# Reshaping a Helical Minibinder Against BLOC-1-Related Complex Subunit 7

The target is BLOC-1-related complex subunit 7 from Pancrustacea, part of an assembly that helps position lysosomes in the cell.

Target sequence: MPLFLASGNKQSKHKQTMASASSTSARTLFIDSKLRLADRVQVNVNNIASVARQINRGSKSSETLFHTAKNMALQEHAMENTEENLKKLQQNMTLLNQQFESIQRNALLLDEVKEQVRAMQR

Starting binder, a minibinder of 93 residues: SPSKLEQLKKKLGAKSNDELIEAFKKDPEKFKDAALEVVKDDPFLKAYTKHIIGVAEFVYSSEKKSKNPKDKKILKILVKILLQDLFIVLAAN

Predicted complex (target, then binder):
């Protein structure tokens, strides 16, 4: 079981309109990207442990192990870029949720205005 | 709410990821206790954090024991990458 994704992943029971479908798509992309990031991190951690064991045994040349470490540093850079993109996506999701809540409040206020107008016409 | 990474920085008084790395090197047990406290309410993240820190402790111990300057340099890079991987995980949560 992936350890990285234990919390906050489940969508709830709400049935929603087109705005909810758009929010669900963004959350699906976010979860997918977190899963891919977790997989890459786990592979990298295991590979680092293996390289450290090889160094301790003296089983490969320092040149070979340095080249391996350089490649791991390049992959770490890619994971940092992925994390930055996840942060931007989370910020955008927060902004979209705030806009959705404002639209819902305005819709409720419009319904109240309509009921006030009907009551006044009686 | 602040990410687990920002909570860890606050708990250890670190202003940057580099300062977190130095905190690990100065007192790995204090670093480990702080990180596990930050993630205590998420059992899966806690197990993952404990695993990464365990590997980081192993690699750092290997670095300190190494007498080969080239091996020592490689092990230093690996400690840094491991801790940056932990920070990526904590920042994503």
């Amino acid at each position: 079981m992936p350890l990285f994704l234990a919390s906050g992943n489940k969508q709830s029971k709400h049935k929603q309109t087109m705005a909810s479908a758009s929010s669900t798509s963004a959350r699906t992309l976010f979860i997918d990207s977190k899963l891919r990031l977790a997989d890459r991190v786990q592979v990298n951690v295991n590979n680092i442990a293996s390289v450290a064991r090889q160094i301790n045994r003296g089983s490969k040349s320092s040149e070979t192990l340095f080249h391996t470490a350089k490649n791991m540093a390049l992959q770490e850079h890619a994971m940092e870029n992925t994390e930055e993109n996840l942060k931007k996506l989370q910020q955008n999701m927060t902004l979209l949720n705030q806009q959705f809540e404002s639209i819902q409040r305005n819709a409720l206020l419009l319904d109240e205005v309509k009921e006030q107008v009907r009551a006044m016409q009686r | 709410s602040p990410s687990k990474l920002e909570q860890l920085k606050k708990k250890l008084g670190a202003k940057s990821n580099d300062e977190l790395i130095e905190a690990f090197k100065k007192d790995p047990e204090k670093f480990k206790d702080a990180a596990l406290e930050v993630v205590k309410d998420d059992p899966f993240l806690k197990a993952y954090t404990k695993h990464i820190i365990g590997v980081a402790e192993f690699v750092y111990s290997s670095e300190k024991k190494s007498k080969n300057p080239k091996d020592k340099k490689i092990l230093k890079i690996l400690v840094k990458i491991l801790l940056q991987d932990l920070f990526i995980v904590l920042a994503a949560n």

Structures and binding effects alike are computed here; none has been measured in an experiment.

The site lies on target helices and runs from Lys34 to Glu83. Much of it is nonpolar, with Val45, Ile48, Ala52, Ile55, Phe66 and Met72 among its residues, while Glu76, Glu80 and Glu83 make one end acidic. The binder meets it with two helices, the fourth and the fifth. On helix 4, binder Ile52, Val55 and Phe58 pack against the target. On helix 5, Ile74, Leu75, Leu78, Ile81, Leu82 and Ile88 do the same. Polar binder residues, including Tyr48, Ser62 and Asp71, add hydrogen bonds. Each round below is compared with the reference, the best design so far.

## Round 1: Ser62→Gly and Lys73→Ile

Within the binding region of the binder, Ser62→Gly together with Lys73→Ile is predicted to disfavor binding to the target. The reference remains the starting design. Ser62, on helix 4, hydrogen-bonds target Asn56; Gly62 only grazes it. Lys73, on helix 5, has a marginal contact with target Phe66, and Ile73 has no lasting one. Binder Gln84 also loses its packing on Glu76. Glycine has no side chain to bond with, which may contribute, but the pair cannot be separated.

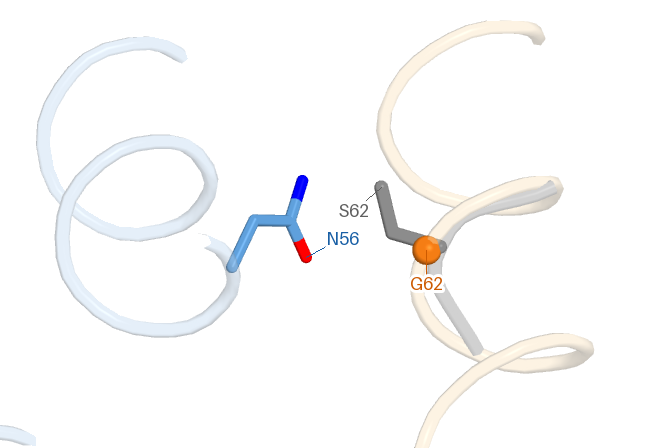
Close-up of Ser62→Gly beside target Asn56, with the old side chain gray, the new one orange and the target residue blue. Each close-up shows one of several predicted models, with close polar atoms joined by dashes; the description keeps to bonds found in a majority of the models.

## Round 2: Leu78→Val

Variant Leu78→Val: predicted affinity loss, and a large one. The substitution is not carried forward. Leu78 sits on binder helix 5 and packs on target Ile48 and Val51. For Val78 the model offers no reliable placement, so there are no new contacts to compare. Valine is nonpolar too, but smaller, and probably fills this part of the site less well.

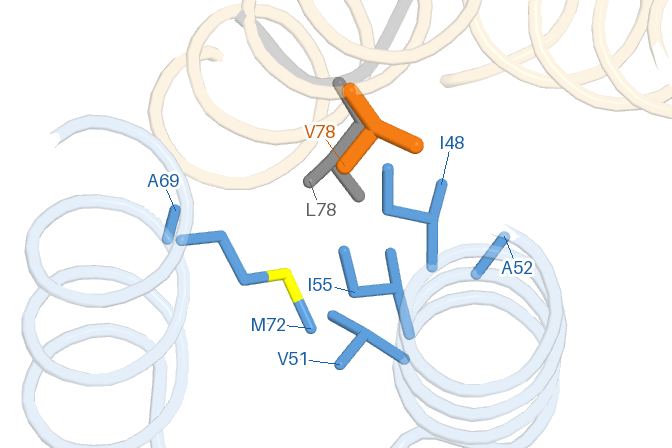
Close-up of Leu78→Val, laid onto the earlier design's pose, near target Ile48, Val51, Ala52, Ile55, Ala69 and Met72.

## Round 3: Leu78→Met and Ile88→Ala

Within the binder, the paired Leu78→Met and Ile88→Ala change is predicted to decrease its affinity for the target sharply. The reference is kept. Leu78 has the contacts just described; Ile88, further along helix 5, packs on target Leu37, Met79, Glu80 and Glu83. The model cannot place the variant dependably, so neither residue's new contacts can be read. Alanine surrenders much of isoleucine's nonpolar surface, a possible cost, but the round does not show which substitution matters more.

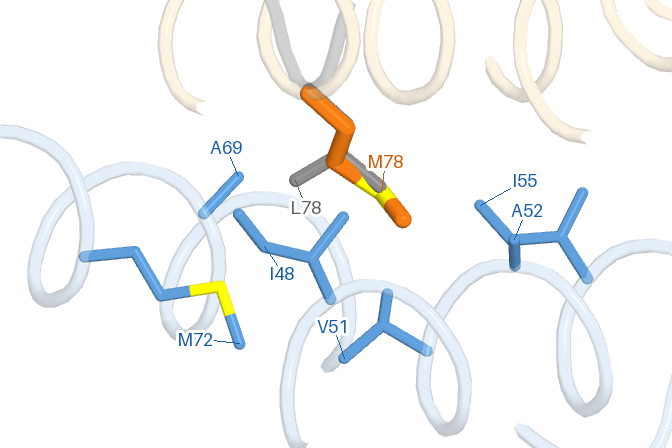
Close-up of Leu78→Met, laid onto the earlier design's pose, near target Ile48, Val51, Ala52, Ile55, Ala69 and Met72.

## Round 4: Phe44→Met

Phe44→Met is predicted to render the binder neither more nor less potent at binding the target. It is not adopted. Phe44, on helix 4, packs on target Leu3, whereas Met44 makes only slight contact with Leu35. Nearby, binder Tyr48 loses its packing on Val41 and its hydrogen bond to the backbone of Gln42. Since these losses carry no predicted penalty, this edge of the interface probably contributes little.

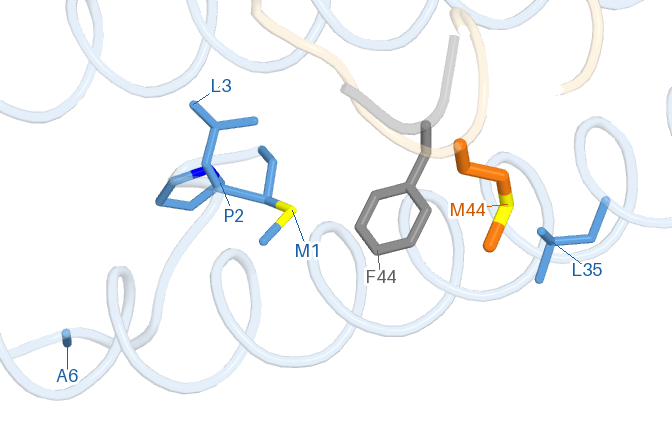
Close-up of Phe44→Met near target Met1, Pro2, Leu3, Ala6 and Leu35.

## Round 5: Gln84→Lys and Ile88→Ala

Within the binding region of the binder, Gln84→Lys with Ile88→Ala is predicted to have a neutral influence on binding to the target. The reference does not change. Both residues are on helix 5. Gln84 packs on target Glu76; Lys84 keeps that contact and adds salt bridges with Glu76 and Glu80. Ala88 retains only Leu37 from the four target residues that Ile88 packs on. Binder Asp85 gains packing on Val41 and Met79. The new charge pairing may offset the lost nonpolar contact, though the pair leaves this untested.

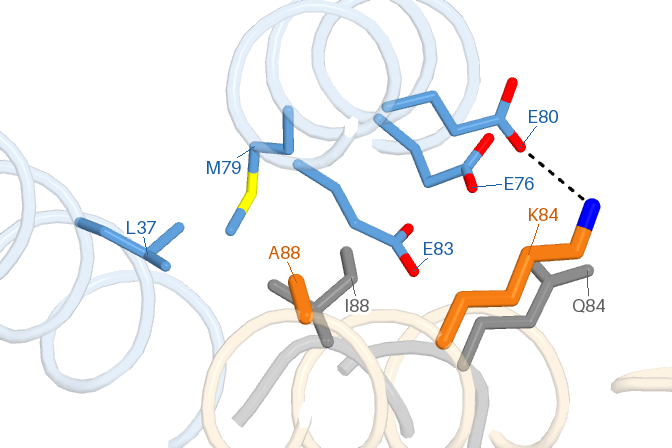
Close-up of Gln84→Lys and Ile88→Ala near target Leu37, Glu76, Met79, Glu80 and Glu83.

## Round 6: Ile74→Arg and Asp85→Ala

Variant Ile74→Arg plus Asp85→Ala: predicted affinity loss. Neither substitution is retained. Ile74, on binder helix 5, packs on target Ile55, Ser62, Leu65 and Phe66. Asp85, on the same helix, lies close to Glu76, a residue of like charge. No trustworthy pose is available for either replacement. A charged arginine is a poor match for the largely nonpolar surroundings of position 74, which may explain the loss, but the effect of Ala85 stays hidden.

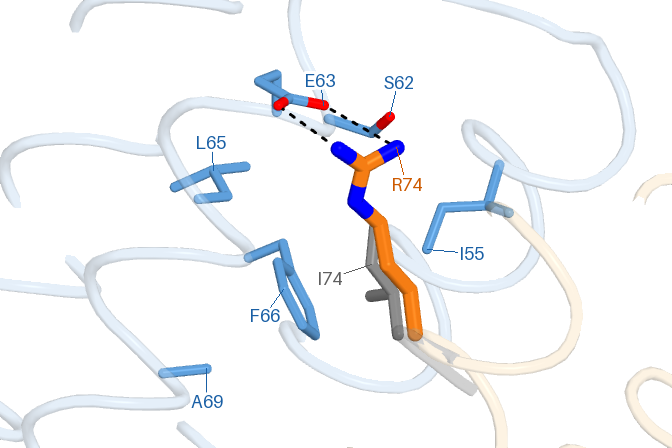
Close-up of Ile74→Arg near target Ile55, Ser62, Glu63, Leu65, Phe66 and Ala69.

## Round 7: Asp85→Ser

Within the binder, the Asp85→Ser change is predicted to increase its affinity for the target. Ser85 is carried forward in a new reference. On helix 5, Asp85 places a negative charge near target Glu76. Ser85 touches Val41, Glu76 and Met79 only lightly, while binder His51 gains a hydrogen bond to Asn46. The likeliest reason is relief of repulsion, since serine is uncharged.

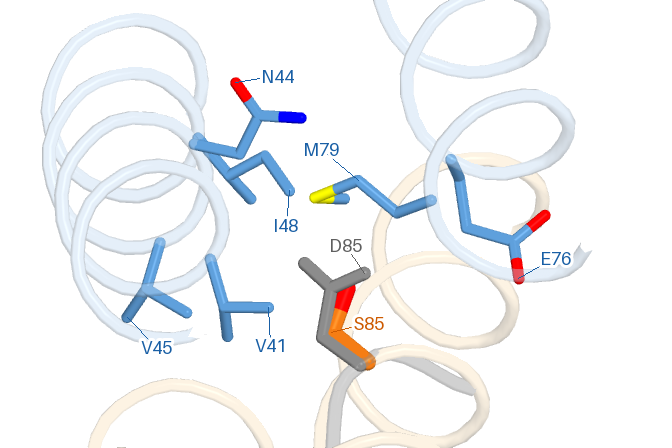
Close-up of Asp85→Ser near target Val41, Asn44, Val45, Ile48, Glu76 and Met79.

## Round 8: Ile77→Phe

Ile77→Phe is predicted to render the binder less potent at binding the target. The reference keeps Ile77. This helix 5 residue packs on target Phe66; Phe77 packs on Ala69 and Ala73 instead. Binder Tyr48 gains packing on Ala38, but Ile74 loses Ser62 and Leu78 loses Ala69. The bulkier aromatic ring probably disturbs its neighbors' packing, outweighing its own new contacts.

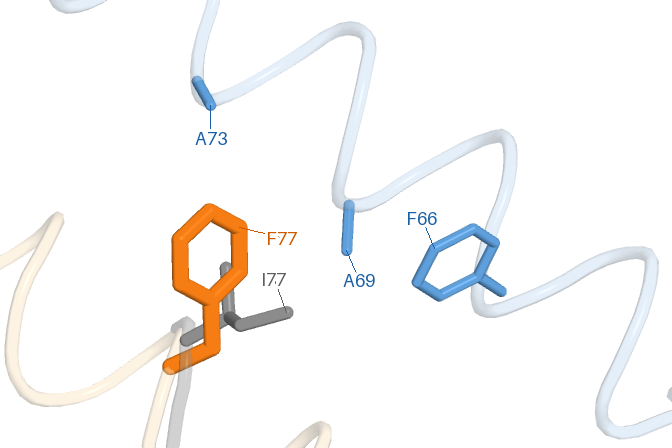
Close-up of Ile77→Phe near target Phe66, Ala69 and Ala73.

## Round 9: Tyr48→Pro

Within the binding region of the binder, Tyr48→Pro is predicted to have a neutral influence on binding to the target. Tyr48 stays in the reference. From helix 4, its side chain hydrogen-bonds the backbone of target Ala38 and Gln42, and it packs on Val41 and Gln42. Pro48 cannot make those side-chain bonds and merely brushes Gln42. The contacts alone would suggest a penalty, and they do not explain why none is predicted.

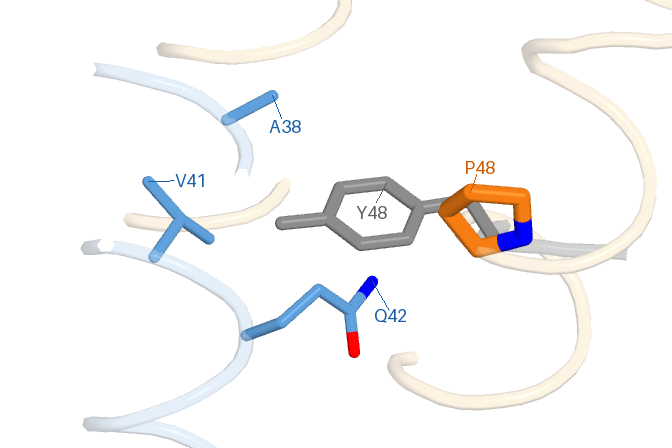
Close-up of Tyr48→Pro near target Ala38, Val41 and Gln42.

## Round 10: Asn68→His and Asp71→Glu

Variant Asn68→His plus Asp71→Glu: predicted affinity loss, again a large one. The reference is unchanged. Asn68, in the loop before helix 5, has a slight contact with target Ser62. Asp71, near the start of that helix, packs on Ile55 and hydrogen-bonds Ser62. The variant has no pose firm enough to interpret. Glutamate keeps the charge of aspartate but is longer, so it may not fit the same spot; the share due to His68 is unknown.

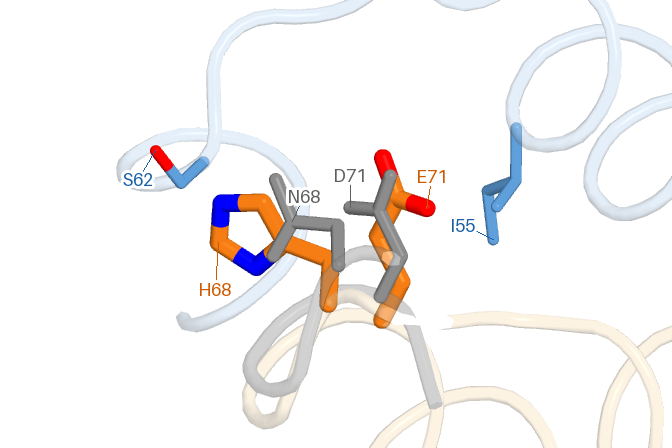
Close-up of Asn68→His and Asp71→Glu near target Ile55 and Ser62.

## Round 11: Ile81→Val

Within the binder, the Ile81→Val change is predicted not to alter its affinity for the target. Ile81 remains in the reference. On helix 5 it packs on target Ile48, Met72, Ala73 and Glu76, and Val81 packs on the same four. Both side chains are nonpolar and close in size, which fits the predicted parity.

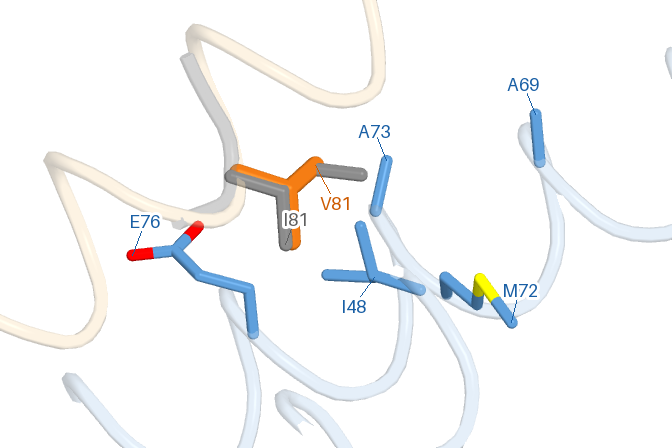
Close-up of Ile81→Val near target Ile48, Ala69, Met72, Ala73 and Glu76.

## Round 12: Tyr48→Gln and Leu78→Ile

Tyr48→Gln and Leu78→Ile together are predicted to render the binder less potent at binding the target. Neither joins the reference. On helix 4, Gln48 keeps the hydrogen bond to the backbone of target Ala38 but loses the one to Gln42, along with the packing on Val41 and Gln42. On helix 5, Ile78 packs on Ile48 but no longer on Val51 or Ala69. Binder Ile88 gains packing on Glu76. Reduced nonpolar contact may be to blame, but the pair does not reveal at which position.

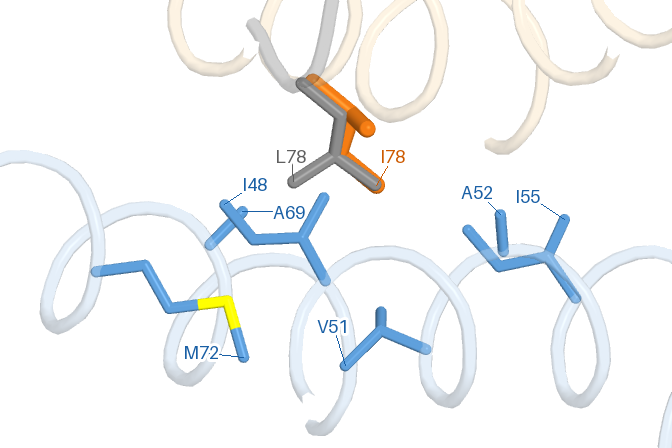
Close-up of Leu78→Ile near target Ile48, Val51, Ala52, Ile55, Ala69 and Met72.

## Round 13: Leu82→Ala and Val89→Phe

Within the binding region of the binder, Leu82→Ala with Val89→Phe is predicted to favor binding to the target. Both substitutions enter the reference. Leu82, on helix 5, packs on target Val45 and Ile48; the smaller Ala82 keeps only Ile48. Near the end of that helix, Val89 packs on Val41, while Phe89 packs on Ala38. Binder Tyr48 also comes to pack on Ala38, and Ile88 on Glu76. Phenylalanine's larger nonpolar surface may repay what alanine gives up, but the credit cannot be divided.

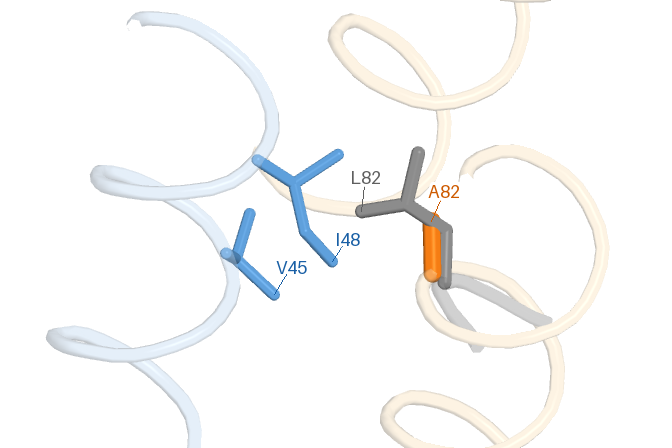
Close-up of Leu82→Ala near target Val45 and Ile48.

## Round 14: Ser62→Pro and Ile88→Leu

Variant Ser62→Pro plus Ile88→Leu: predicted affinity loss. The reference retains Ser62 and Ile88. Pro62 loses the helix 4 hydrogen bond to target Asn56 and keeps only a faint contact. On helix 5, Leu88 holds Leu37, Met79, Glu80 and Glu83 but gives up Glu76. Elsewhere, Ile52, Lys73 and Ile77 of the binder gain packing, while Phe89 loses Ala38 and Ala91 loses Glu83. The missing hydrogen bond is a plausible cause, though not an isolated one.

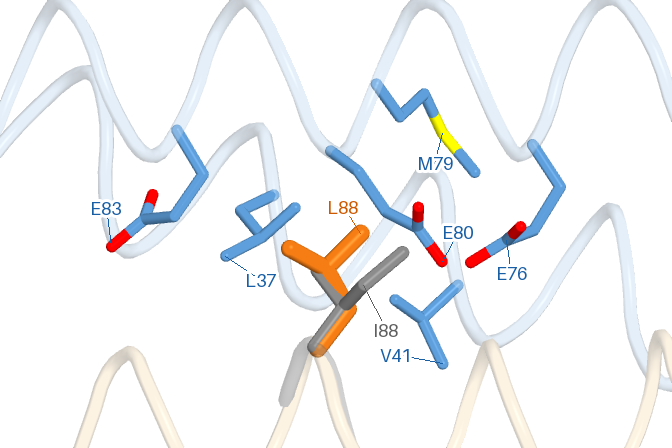
Close-up of Ile88→Leu near target Leu37, Val41, Glu76, Met79, Glu80 and Glu83.

## Round 15: Asp71→Ile and Lys73→Asp

Within the binder, the paired Asp71→Ile and Lys73→Asp change is predicted to decrease its affinity for the target. The reference stands. Both positions are on helix 5. Ile71 loses the hydrogen bond to target Ser62 and touches Ile55, Ser62 and Leu65 only weakly. Asp73 lacks even the slight contact that Lys73 has with Phe66, and binder Ile74 no longer packs on Ile55. Isoleucine's side chain cannot hydrogen-bond, a likely part of the loss, but Asp73 may contribute.

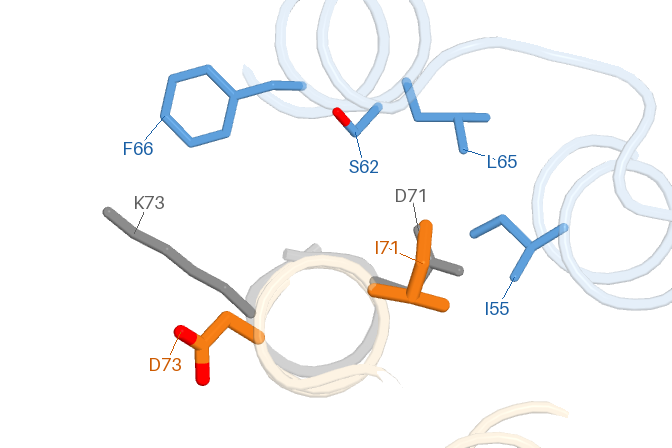
Close-up of Asp71→Ile and Lys73→Asp near target Ile55, Ser62, Leu65 and Phe66.

## Round 16: Leu78→Ile and Ile81→Leu

Leu78→Ile and Ile81→Leu together are predicted to render the binder more potent at binding the target. Both are carried into the reference. On helix 5, Ile78 keeps target Ile48 and Val51 and adds Ala52. Leu81 gives up Ile48 but holds Met72, Ala73 and Glu76. Binder Ser85 gains a hydrogen bond to Glu76, while Ile88 loses its packing there. The two nonpolar side chains, equal in size but different in shape, may share the surface better this way round; their separate effects are unknown.

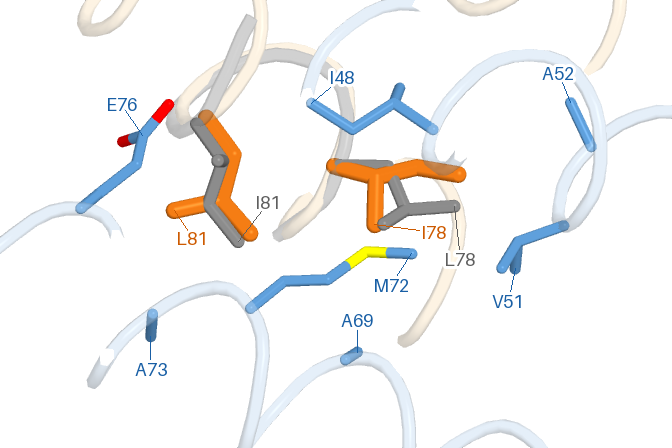
Close-up of Leu78→Ile and Ile81→Leu near target Ile48, Val51, Ala52, Ala69, Met72, Ala73 and Glu76.

## The final design

The last reference is the best design overall, and its predicted affinity is far better than that of the start. It differs by Leu78→Ile, Ile81→Leu, Leu82→Ala, Asp85→Ser and Val89→Phe, all on helix 5. The model is confident in its interface.

Final binder: SPSKLEQLKKKLGAKSNDELIEAFKKDPEKFKDAALEVVKDDPFLKAYTKHIIGVAEFVYSSEKKSKNPKDKKILKIIVKLALQSLFIFLAAN

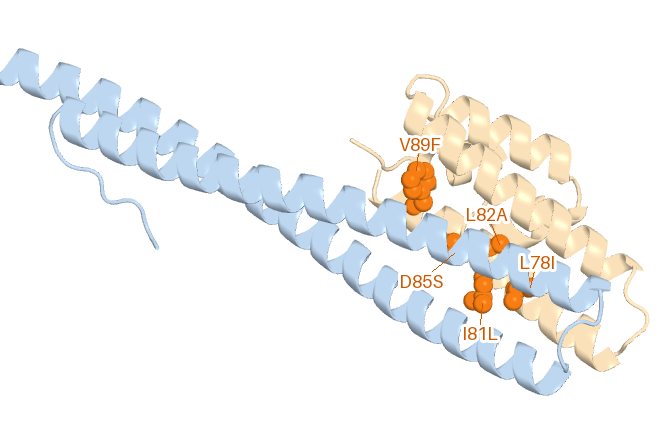
The whole final complex, with the target pale blue, the binder pale orange and the side chains that differ from the start shown as orange spheres.

## What this target wants from a binder

The predictions favor a binder whose fifth helix lays a closely fitted nonpolar face along the target, supported by helix 4. Position 78 is the most exacting: valine alone brings a large predicted loss, methionine does so in a pair, and isoleucine gains beside Leu81 but loses beside Gln48. Position 81 accepts isoleucine or valine, and leucine in its winning pair. Position 77 favors isoleucine over phenylalanine. Position 74 suits a nonpolar residue, and arginine there is best avoided, though it was tried only in a pair. Small Ala82 and aromatic Phe89 work together, with their separate merits unresolved.

Polar positions need equal care. Ser62 hydrogen-bonds target Asn56 and Asp71 hydrogen-bonds target Ser62; every pair that alters either one is predicted to lose affinity. Near target Glu76, uncharged Ser85 is favored over Asp85, so negative charge is best kept away from there. A lysine at position 84 can form salt bridges with this acidic end, but its pair reaches only parity. Position 88 gives no clear verdict, because its changes always came with others. Positions 44 and 48 appear more tolerant, since Met44 and Pro48 each leave predicted affinity unchanged, which makes them less promising places to seek a gain.